# Nanobody variants against a Tsi6 domain-containing protein

Target, a Tsi6 domain-containing protein from Gammaproteobacteria: MNKQSYTAMDYIENALGVIQERKSIHPSFSLYNMAGKQVAYVRDILTGKNKDKSKLHTLNLGAMAAKEFETTDEELARHLSNVNYIASQMAQGLKVILPHEQDNEYLKRQKRYRN

Starting nanobody, numbered sequentially along the chain: EVQLVESGGGLVQPGGSLRLSCAASGFALSEYKWIGWVRRAPGKGEELVARIFTKSGTTSYADSVKGRFTISADISKNTAYLQMNSLRVEDTAVYYCAKLSPGPYDDDLTVDYWGQGTLVTVSS

Folding the sequences together gives this model.
């Protein structure tokens, strides 16, 4: 399935799937539990099930990706980084640009300002 | 849209074998998905008997079927399988293929989408 149809929820659910797989192998490892809770919180904000956005500013998904997983679990690090990219925009009240859309938005801005 | 189509159920004697198939559409088994088999016996609740994380092939099984059932996936056919060996009368149930996702709590998987089910009857 190509990524042009991906939504924010697809990134979040893919990350939860990977986290759950890692937890099935190492069920007591606290970082998997922490990552799972934070990604699930982002899901709940996105769907409206949780309206308390204040914790978006306290997530450390990016730090876990870069400092804990980049060299030990690169696949999980990429998934957490993608969710962090989405969540950080939500925390700032921005219209979310999805990870696969970054190059397209750059190219659209270049076309708009060429003249 | 996600669709799951099961096949391979039937009548078999105790000790026999069956292989269930689940043809998936609406998502690719090469992606980060959980697929499982859930069974429902008459008068009993639902039991998740096997699950597989399709990207890595990581599996887990209910204690009631460990050593007898094997879940697998064929990426090229976008199909999951449940090989059921050493079947027992208590394995009699409707078997549903299911696409799973993490539930509202971080330690459980719940069913997103159900197949229509295939009947397995184990009887002498």
């Amino acid at each position: 399935m190509n990524k042009q149809s991906y939504t924010a929820m697809d990134y979040i659910e893919n990350a939860l799937g990977v986290i759950q797989e890692r937890k099935s192998i190492h069920p007591s490892f606290s970082l998997y539990n922490m990552a799972g809770k934070q990604v699930a919180y982002v899901r709940d904000i996105l769907t409206g099930k949780n309206k308390d956005k204040s914790k978006l500013h306290t997530l450390n998904l990016g730090a876990m990706a870069a400092k804990e997983f980049e060299t030990t679990d690169e696949e999980l690090a990429r998934h957490l980084s993608n969710v962090n990219y989405i969540a950080s925009q939500m925390a700032q009240g921005l219209k979310v640009i999805l990870p696969h859309e970054q190059d397209n938005e750059y190219l659209k801005r270049q076309k708009r300002y060429r003249n | 849209e996600v669709q799951l189509v099961e096949s391979g159920g039937g009548l078999v004697q105790p000790g026999g074998s069956l292989r269930l198939s689940c043809a998936a559409s609406g998502f690719a088994l090469s992606e980060y998905k959980w697929i499982g088999w859930v069974r429902r016996a008459p008068g009993k609740g639902e039991e998740l008997v096997a699950r597989i994380f399709t990207k890595s092939g990581t599996t887990s099984y209910a204690d009631s079927v460990k050593g007898r059932f094997t879940i697998s996936a064929d990426i090229s056919k976008n199909t999951a399988y449940l090989q059921m060996n050493s079947l027992r009368v208590e394995d009699t149930a409707v078997y549903y293929c299911a696409k799973l996702s993490p539930g509202p709590y971080d330690d459980d998987l719940t069913v997103d989408y159900w197949g229509q089910g295939t009947l397995v009857t184990v009887s002498s």

Every structure and outcome below was computed, and nothing was measured.

## CDR2, CDR3 and CDR1 against the target helices

The first candidate, F53N in CDR2, was disfavored by the calculation relative to the starting design, which remained the parent. Binder Phe53 had rested against target Gly17, Val18 and Glu21, whereas the asparagine variant could not be placed with confidence. A glycine leaves a helix surface open to a flat ring, and a small polar amide probably covered this patch poorly.

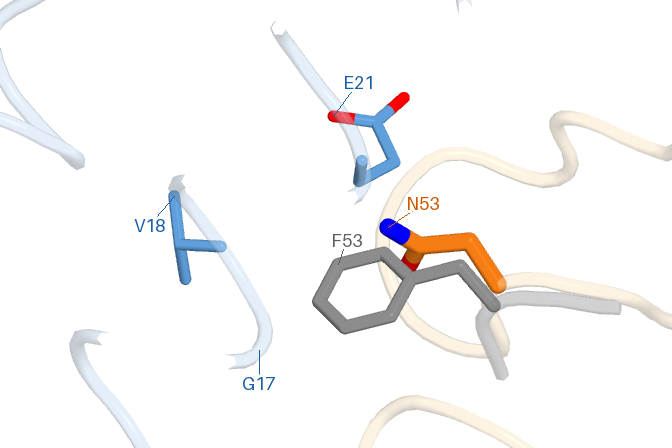
F53N overlaid on the parent's pose, with the old side chain in gray, the new one in orange and target Gly17, Val18 and Glu21 in blue. Here and below, any dashes link polar atoms that lie close in one sampled model; only those that persist from model to model count as bonds in the text.

D106G, in CDR3, was also disfavored. In the parent, Asp106 formed a salt bridge with target Lys23. Glycine has no side chain to pair with that charge, which may explain the result, although no reliable pose was obtained to check it.

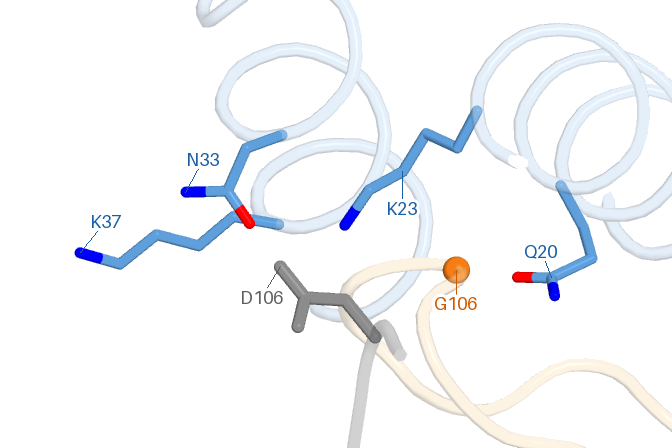
D106G with target Gln20, Lys23, Asn33 and Lys37.

The calculation disfavored Y32T in CDR1. Binder Tyr32 had lain against target Asn14, Val18, Glu75 and His79, hydrogen bonding to Glu75 and His79. The variant's placement was uncertain, but threonine, despite keeping a hydroxyl, was presumably too short to span these separate stretches of the target.

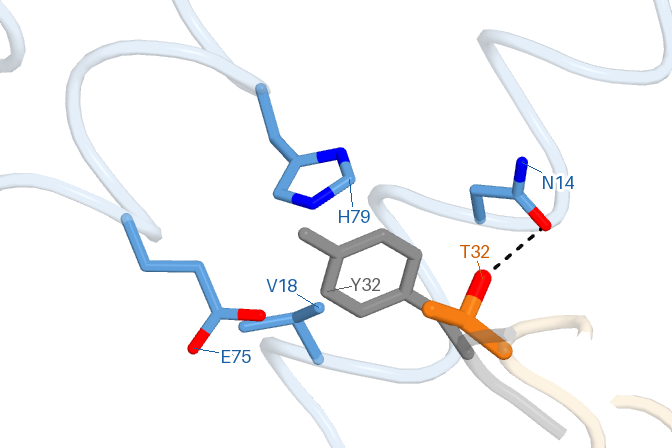
Y32T with target Asn14, Val18, Glu75 and His79.

D107N, in CDR3, was disfavored as well. Binder Asp107 had only grazed target Gln20, and the variant gave no dependable pose, so the contacts did not explain the outcome. Because asparagine is close to aspartate in size, the lost negative charge was a plausible cause.

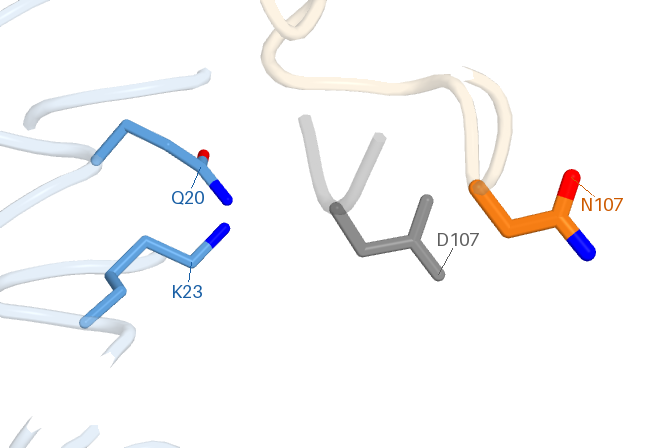
D107N overlaid on the parent's pose, beside target Gln20 and Lys23.

The next candidate, D106Y, was disfavored by the calculation. It replaced the binder's salt-bridge partner for target Lys23 with a large neutral ring, and the resulting complex was poorly defined. Since both glycine and tyrosine fell behind aspartate, charge seemed a likelier explanation than size.

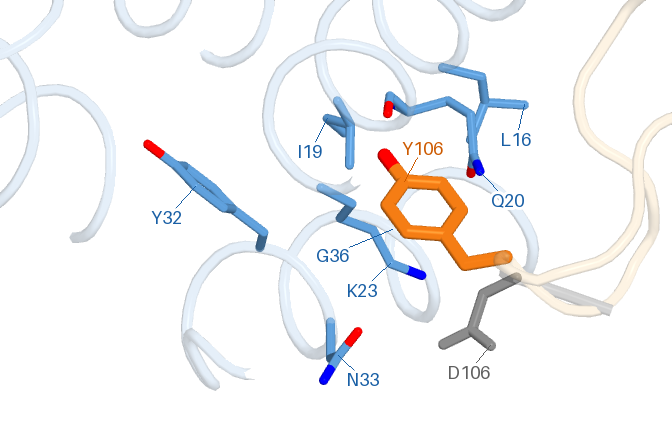
D106Y overlaid on the parent's pose, among target Leu16, Ile19, Gln20, Lys23, Tyr32, Asn33 and Gly36.

## The Glu75 region and the binder's aromatic residues

K55R, in CDR2, was favored by the calculation and became the parent. Binder Lys55 had scarcely reached target Glu75, while Arg55 formed a salt bridge with it. Arginine's longer reach and broad guanidinium group probably suited the carboxylate well enough to outweigh the nearby positive charge of target Arg78.

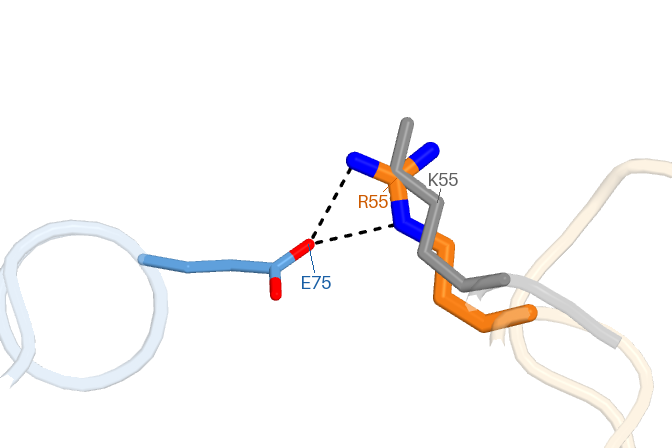
K55R with target Glu75.

The CDR3 change Y105F was neither favored nor disfavored, and it was not kept. Either ring made only glancing contact with target Lys37, suggesting that the hydroxyl contributed little in this parent. A hydrogen bond from binder Glu31 to the backbone of target Met1 disappeared without evident cost.

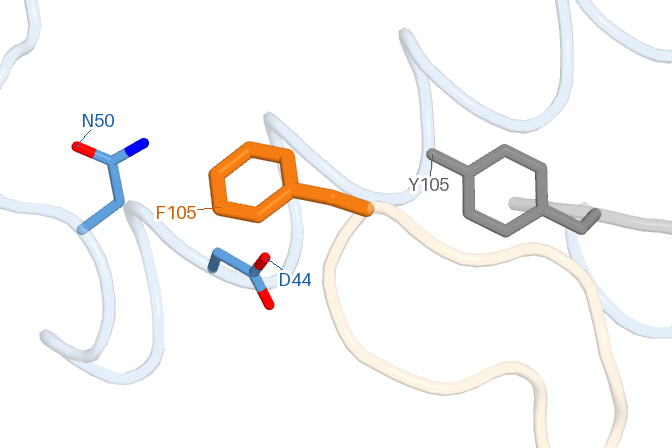
Y105F with the parent overlaid on the new pose, showing target Asp44 and Asn50.

Y32H was strongly disfavored. The parent's Tyr32 contacted target Asn14, Val18 and His79 and hydrogen bonded to Glu75 and His79; the histidine variant had no trustworthy pose. Together with the threonine result, this suggested that the site needed tyrosine's full length, with a broad ring ending in a hydroxyl.

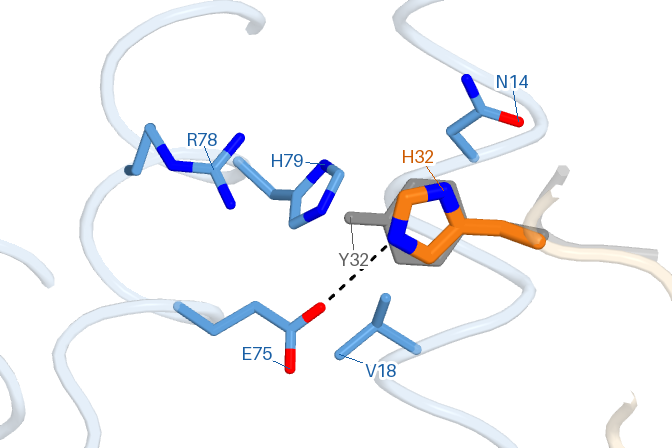
Y32H with target Asn14, Val18, Glu75, Arg78 and His79.

The calculation also strongly disfavored F53Y. The change merely added a hydroxyl to the binder ring covering target Gly17, Val18 and Glu21, yet the complex could no longer be modelled confidently. There may have been neither room nor a suitable partner for a polar group at the ring's tip.

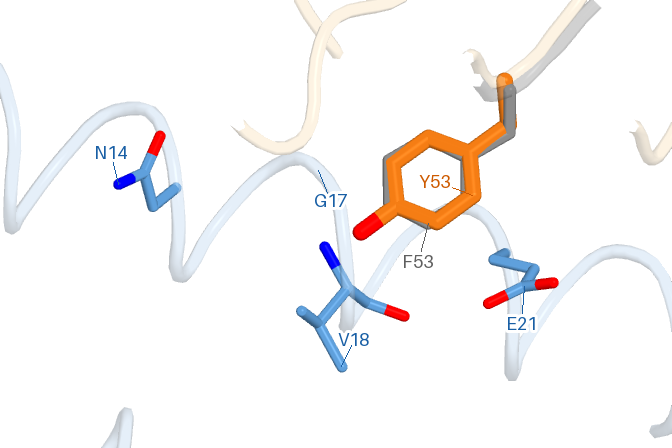
F53Y with target Asn14, Gly17, Val18 and Glu21.

F53K was likewise disfavored by a wide margin. Lysine could in principle have paired with target Glu21, but no convincing pose emerged to replace the ring's packing over Gly17, Val18 and Glu21. The asparagine, tyrosine and lysine results all pointed to a preference for a flat, wholly nonpolar side chain.

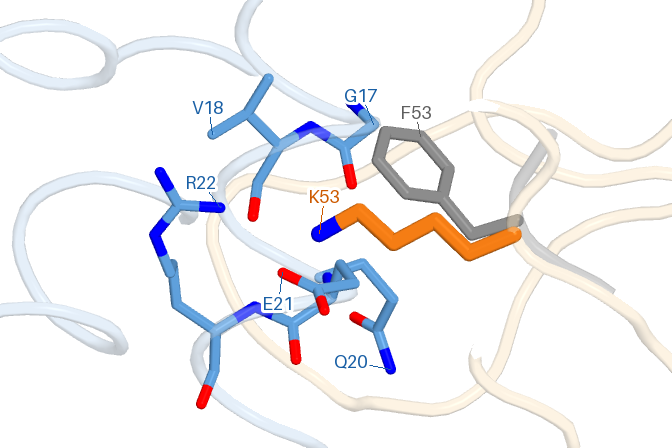
F53K overlaid on the parent's pose, with target Gly17, Val18, Gln20, Glu21 and Arg22.

## The CDR3 tip and the contacts at Glu21 and Glu75

P104G, in CDR3, was strongly favored by the calculation and joined K55R in the parent. Binder Pro104 had only brushed target Ala40, whereas Gly104 made a backbone-to-backbone hydrogen bond with target Lys37. Its neighbours also engaged: the Gly103 backbone bonded to target Arg43, and Tyr105 settled against target Ala40 and bonded to Asp44. The bond from binder Glu31 to target Met1 was lost. Unlike proline, glycine has a backbone NH and wide conformational freedom, which probably let the loop fit along the helix.

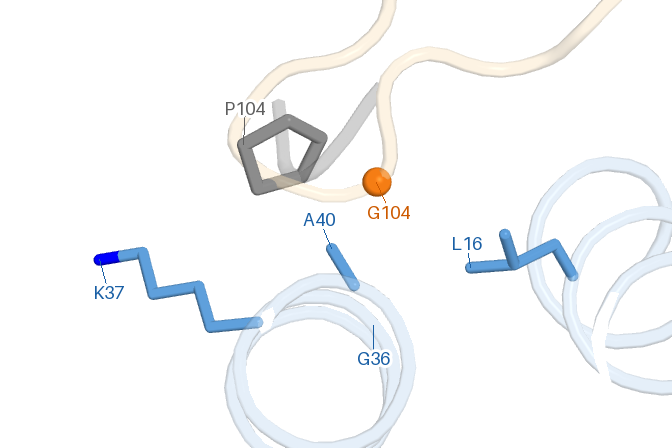
P104G with target Leu16, Gly36, Lys37 and Ala40.

Against this parent, W34Y in CDR1 was strongly disfavored. Binder Trp34 had covered target Gly17, Gln20 and Glu21 and hydrogen bonded to the Gly17 backbone. Tyr34 still met Gly17 and Gln20, but gave up the packing on Glu21 and bonded to that residue's backbone instead. Although binder Tyr32 gained a bond to target His79, the larger indole and its well-placed NH apparently mattered more.

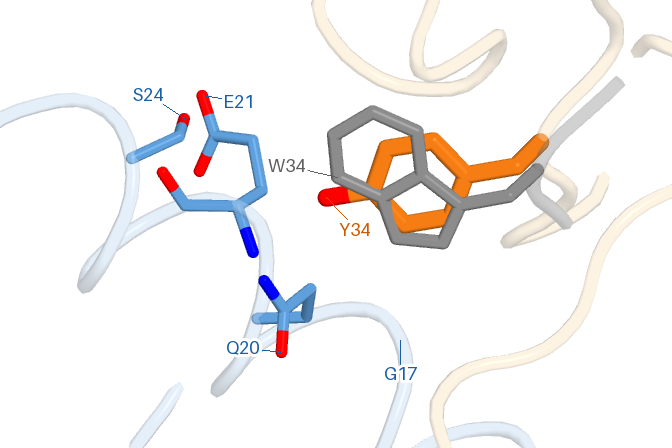
W34Y with target Gly17, Gln20, Glu21 and Ser24.

The charge reversal R55E was heavily disfavored by the calculation. The salt bridge to target Glu75 gave way to a close approach of negative charges. In CDR3, Gly104 lost its bond to target Lys37, and Tyr105 lost its packing on Ala40 and its bond to Asp44. The order of arginine, lysine and glutamate was consistent with a need for a positive charge that reached Glu75.

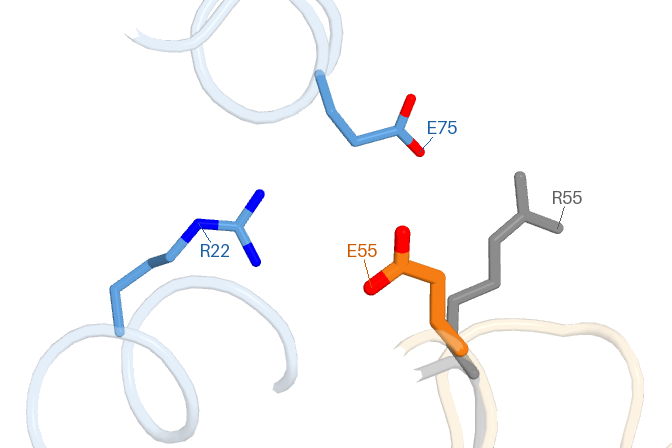
R55E with target Arg22 and Glu75.

Y105D was disfavored. In this parent, Tyr105 lay across target Lys37, Ala40 and Asp44, with hydrogen bonds to Asp44 and the Tyr41 backbone. Asp105 only skimmed target Lys23, Asn33 and Lys37, and binder Asp107 lost a salt bridge to Lys23. The ring was probably the useful feature, although phenylalanine had been tolerated only in a parent where this position was barely engaged.

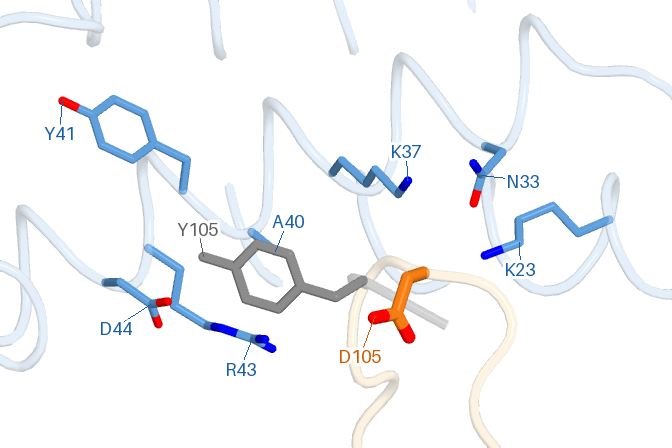
Y105D with target Lys23, Asn33, Lys37, Ala40, Tyr41, Arg43 and Asp44.

## The helix face from Glu13 to Glu21

The calculation favored L109F in CDR3, and the change was carried forward. Both leucine and phenylalanine leaned on target Gln20. Nearby, binder Ser101 gained hydrogen bonds to target Glu13 and Arg43, and binder Asp107 now bonded to Gln20 through its side chain instead of its backbone. The larger ring may therefore have acted indirectly, by adjusting how the loop sat.

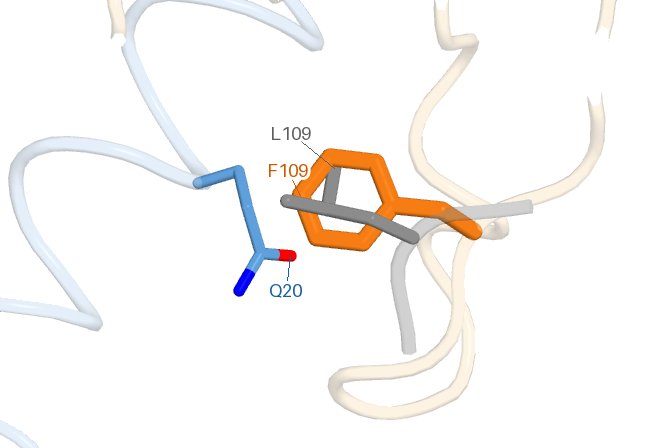
L109F with target Gln20.

P102I, also in CDR3, was strongly disfavored. Ile102 preserved proline's packing against target Leu16 and Gln20 and its backbone hydrogen bond to Arg43. However, binder Ser101 lost its bonds to target Glu13 and Arg43, and binder Gly104 lost its bond to target Lys37. Proline's constrained backbone probably held these neighbours in position.

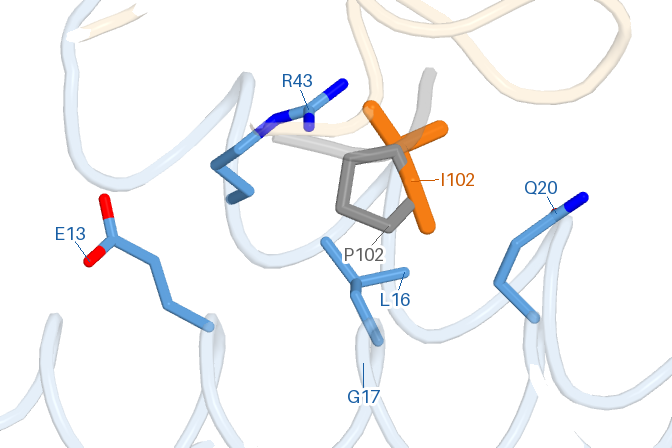
P102I with target Glu13, Leu16, Gly17, Gln20 and Arg43.

The calculation was essentially indifferent to S56R in CDR2, so serine was retained. Binder Ser56 had hydrogen bonded to target Glu21; Arg56 lay against that residue and formed a salt bridge with it, but also approached target Arg22. Repulsion there, or the cost of ordering a long side chain, may have cancelled any gain.

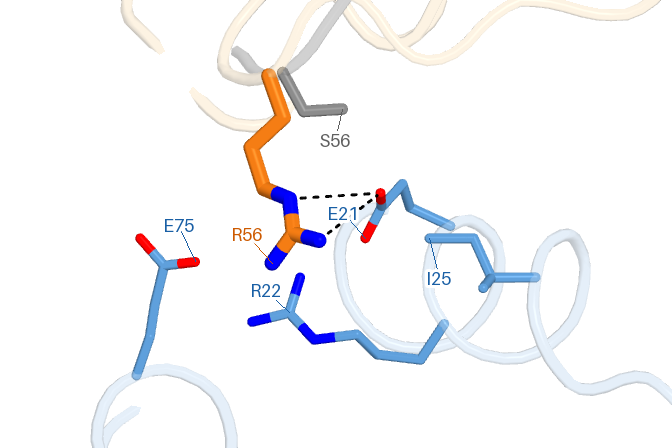
S56R with target Glu21, Arg22, Ile25 and Glu75.

P102N was disfavored by a large margin. Asn102 bonded to the backbone of target Glu13 and touched Leu16 and Gly17, giving up proline's contacts with Gln20 and Arg43. Elsewhere in the binder, Tyr32 traded packing on target Glu75 for a bond to His79, Thr58 reached target Ile25, Lys33 lost its bond to target Asn14, and Trp34 lost packing on target Gly17. As with isoleucine, these scattered effects suggested that proline set the loop's shape.

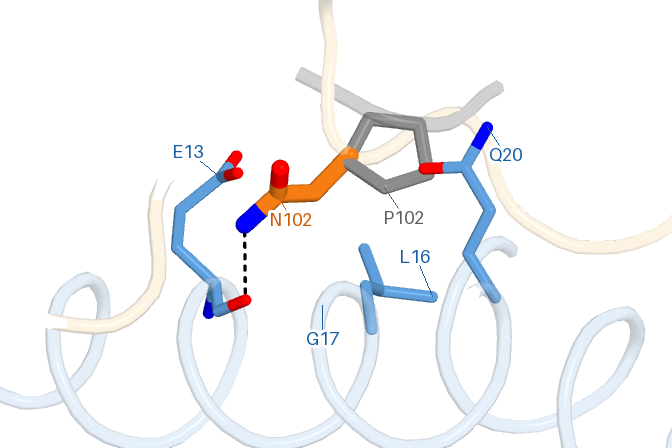
P102N with target Glu13, Leu16, Gly17 and Gln20.

## CDR1 and the target's N terminus

E31G was favored by the calculation and was kept. Binder Glu31 had rested on target Met1, whereas Gly31 made no persistent contact with the target. Binder Tyr32 gained a hydrogen bond to target His79, while binder Lys33 lost its bond to target Asn14. Added flexibility may have helped Tyr32 settle, but the contacts alone did not clearly explain the gain.

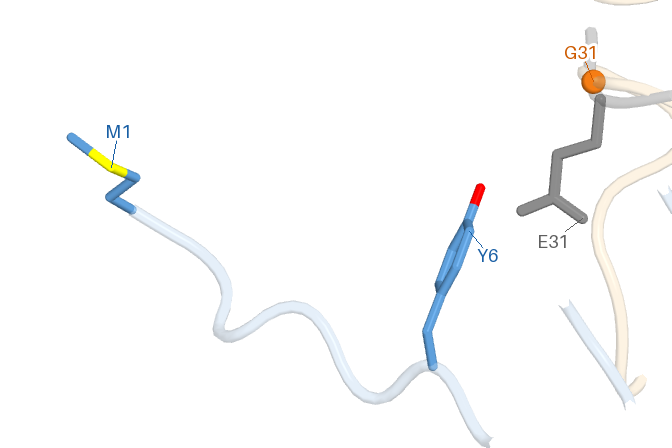
E31G with target Met1 and Tyr6.

## The interface as a whole

The best candidate overall carried E31G/K55R/P104G/L109F. It was strongly favored over the starting design, and its interface was predicted with confidence.

Its sequence: EVQLVESGGGLVQPGGSLRLSCAASGFALSGYKWIGWVRRAPGKGEELVARIFTRSGTTSYADSVKGRFTISADISKNTAYLQMNSLRVEDTAVYYCAKLSPGGYDDDFTVDYWGQGTLVTVSS

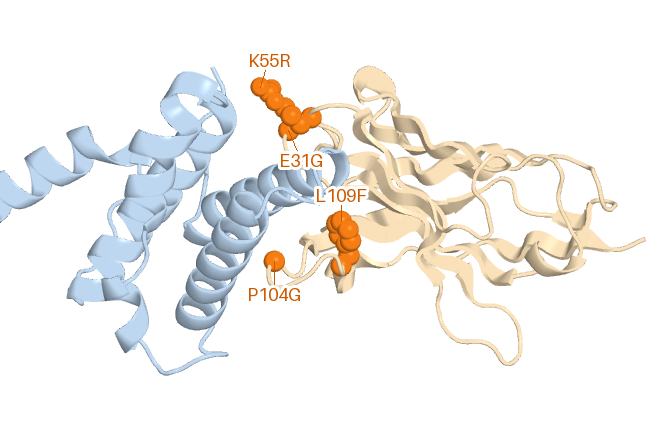
The whole E31G/K55R/P104G/L109F complex, with the target in pale blue, the binder in pale orange and side chains that differ from the start as orange spheres.

The predictions favored a binder with aromatic side chains on the target helix running from Asn14 to Glu21. Binder Tyr32 linked that helix to target Glu75 and His79, Trp34 bonded to the target's Gly17 backbone, and Phe53 supplied a nonpolar face. Every smaller or more polar replacement tried at these positions was disfavored.

Around this core, the preferred binder offered Arg55 to target Glu75, the hydroxyls of Ser56 and Thr58 to target Glu21, and Asp106 and Asp107 to target Lys23. In the best candidate, Asp107 held that salt bridge and Asp106 bonded through its backbone. The calculation argued against removing either aspartate or placing an acid at position 55, and an arginine at 56 brought no predicted benefit.

Backbone shape also appeared to matter. The predictions favored a rigid proline at binder position 102, flexible glycines at 104 and 31, an aromatic ring at 105 along target Lys37 to Asp44, and phenylalanine at 109 against target Gln20. Proline was best kept at 102 and avoided at 104, and in both cases the effects extended to the contacts of neighbouring residues.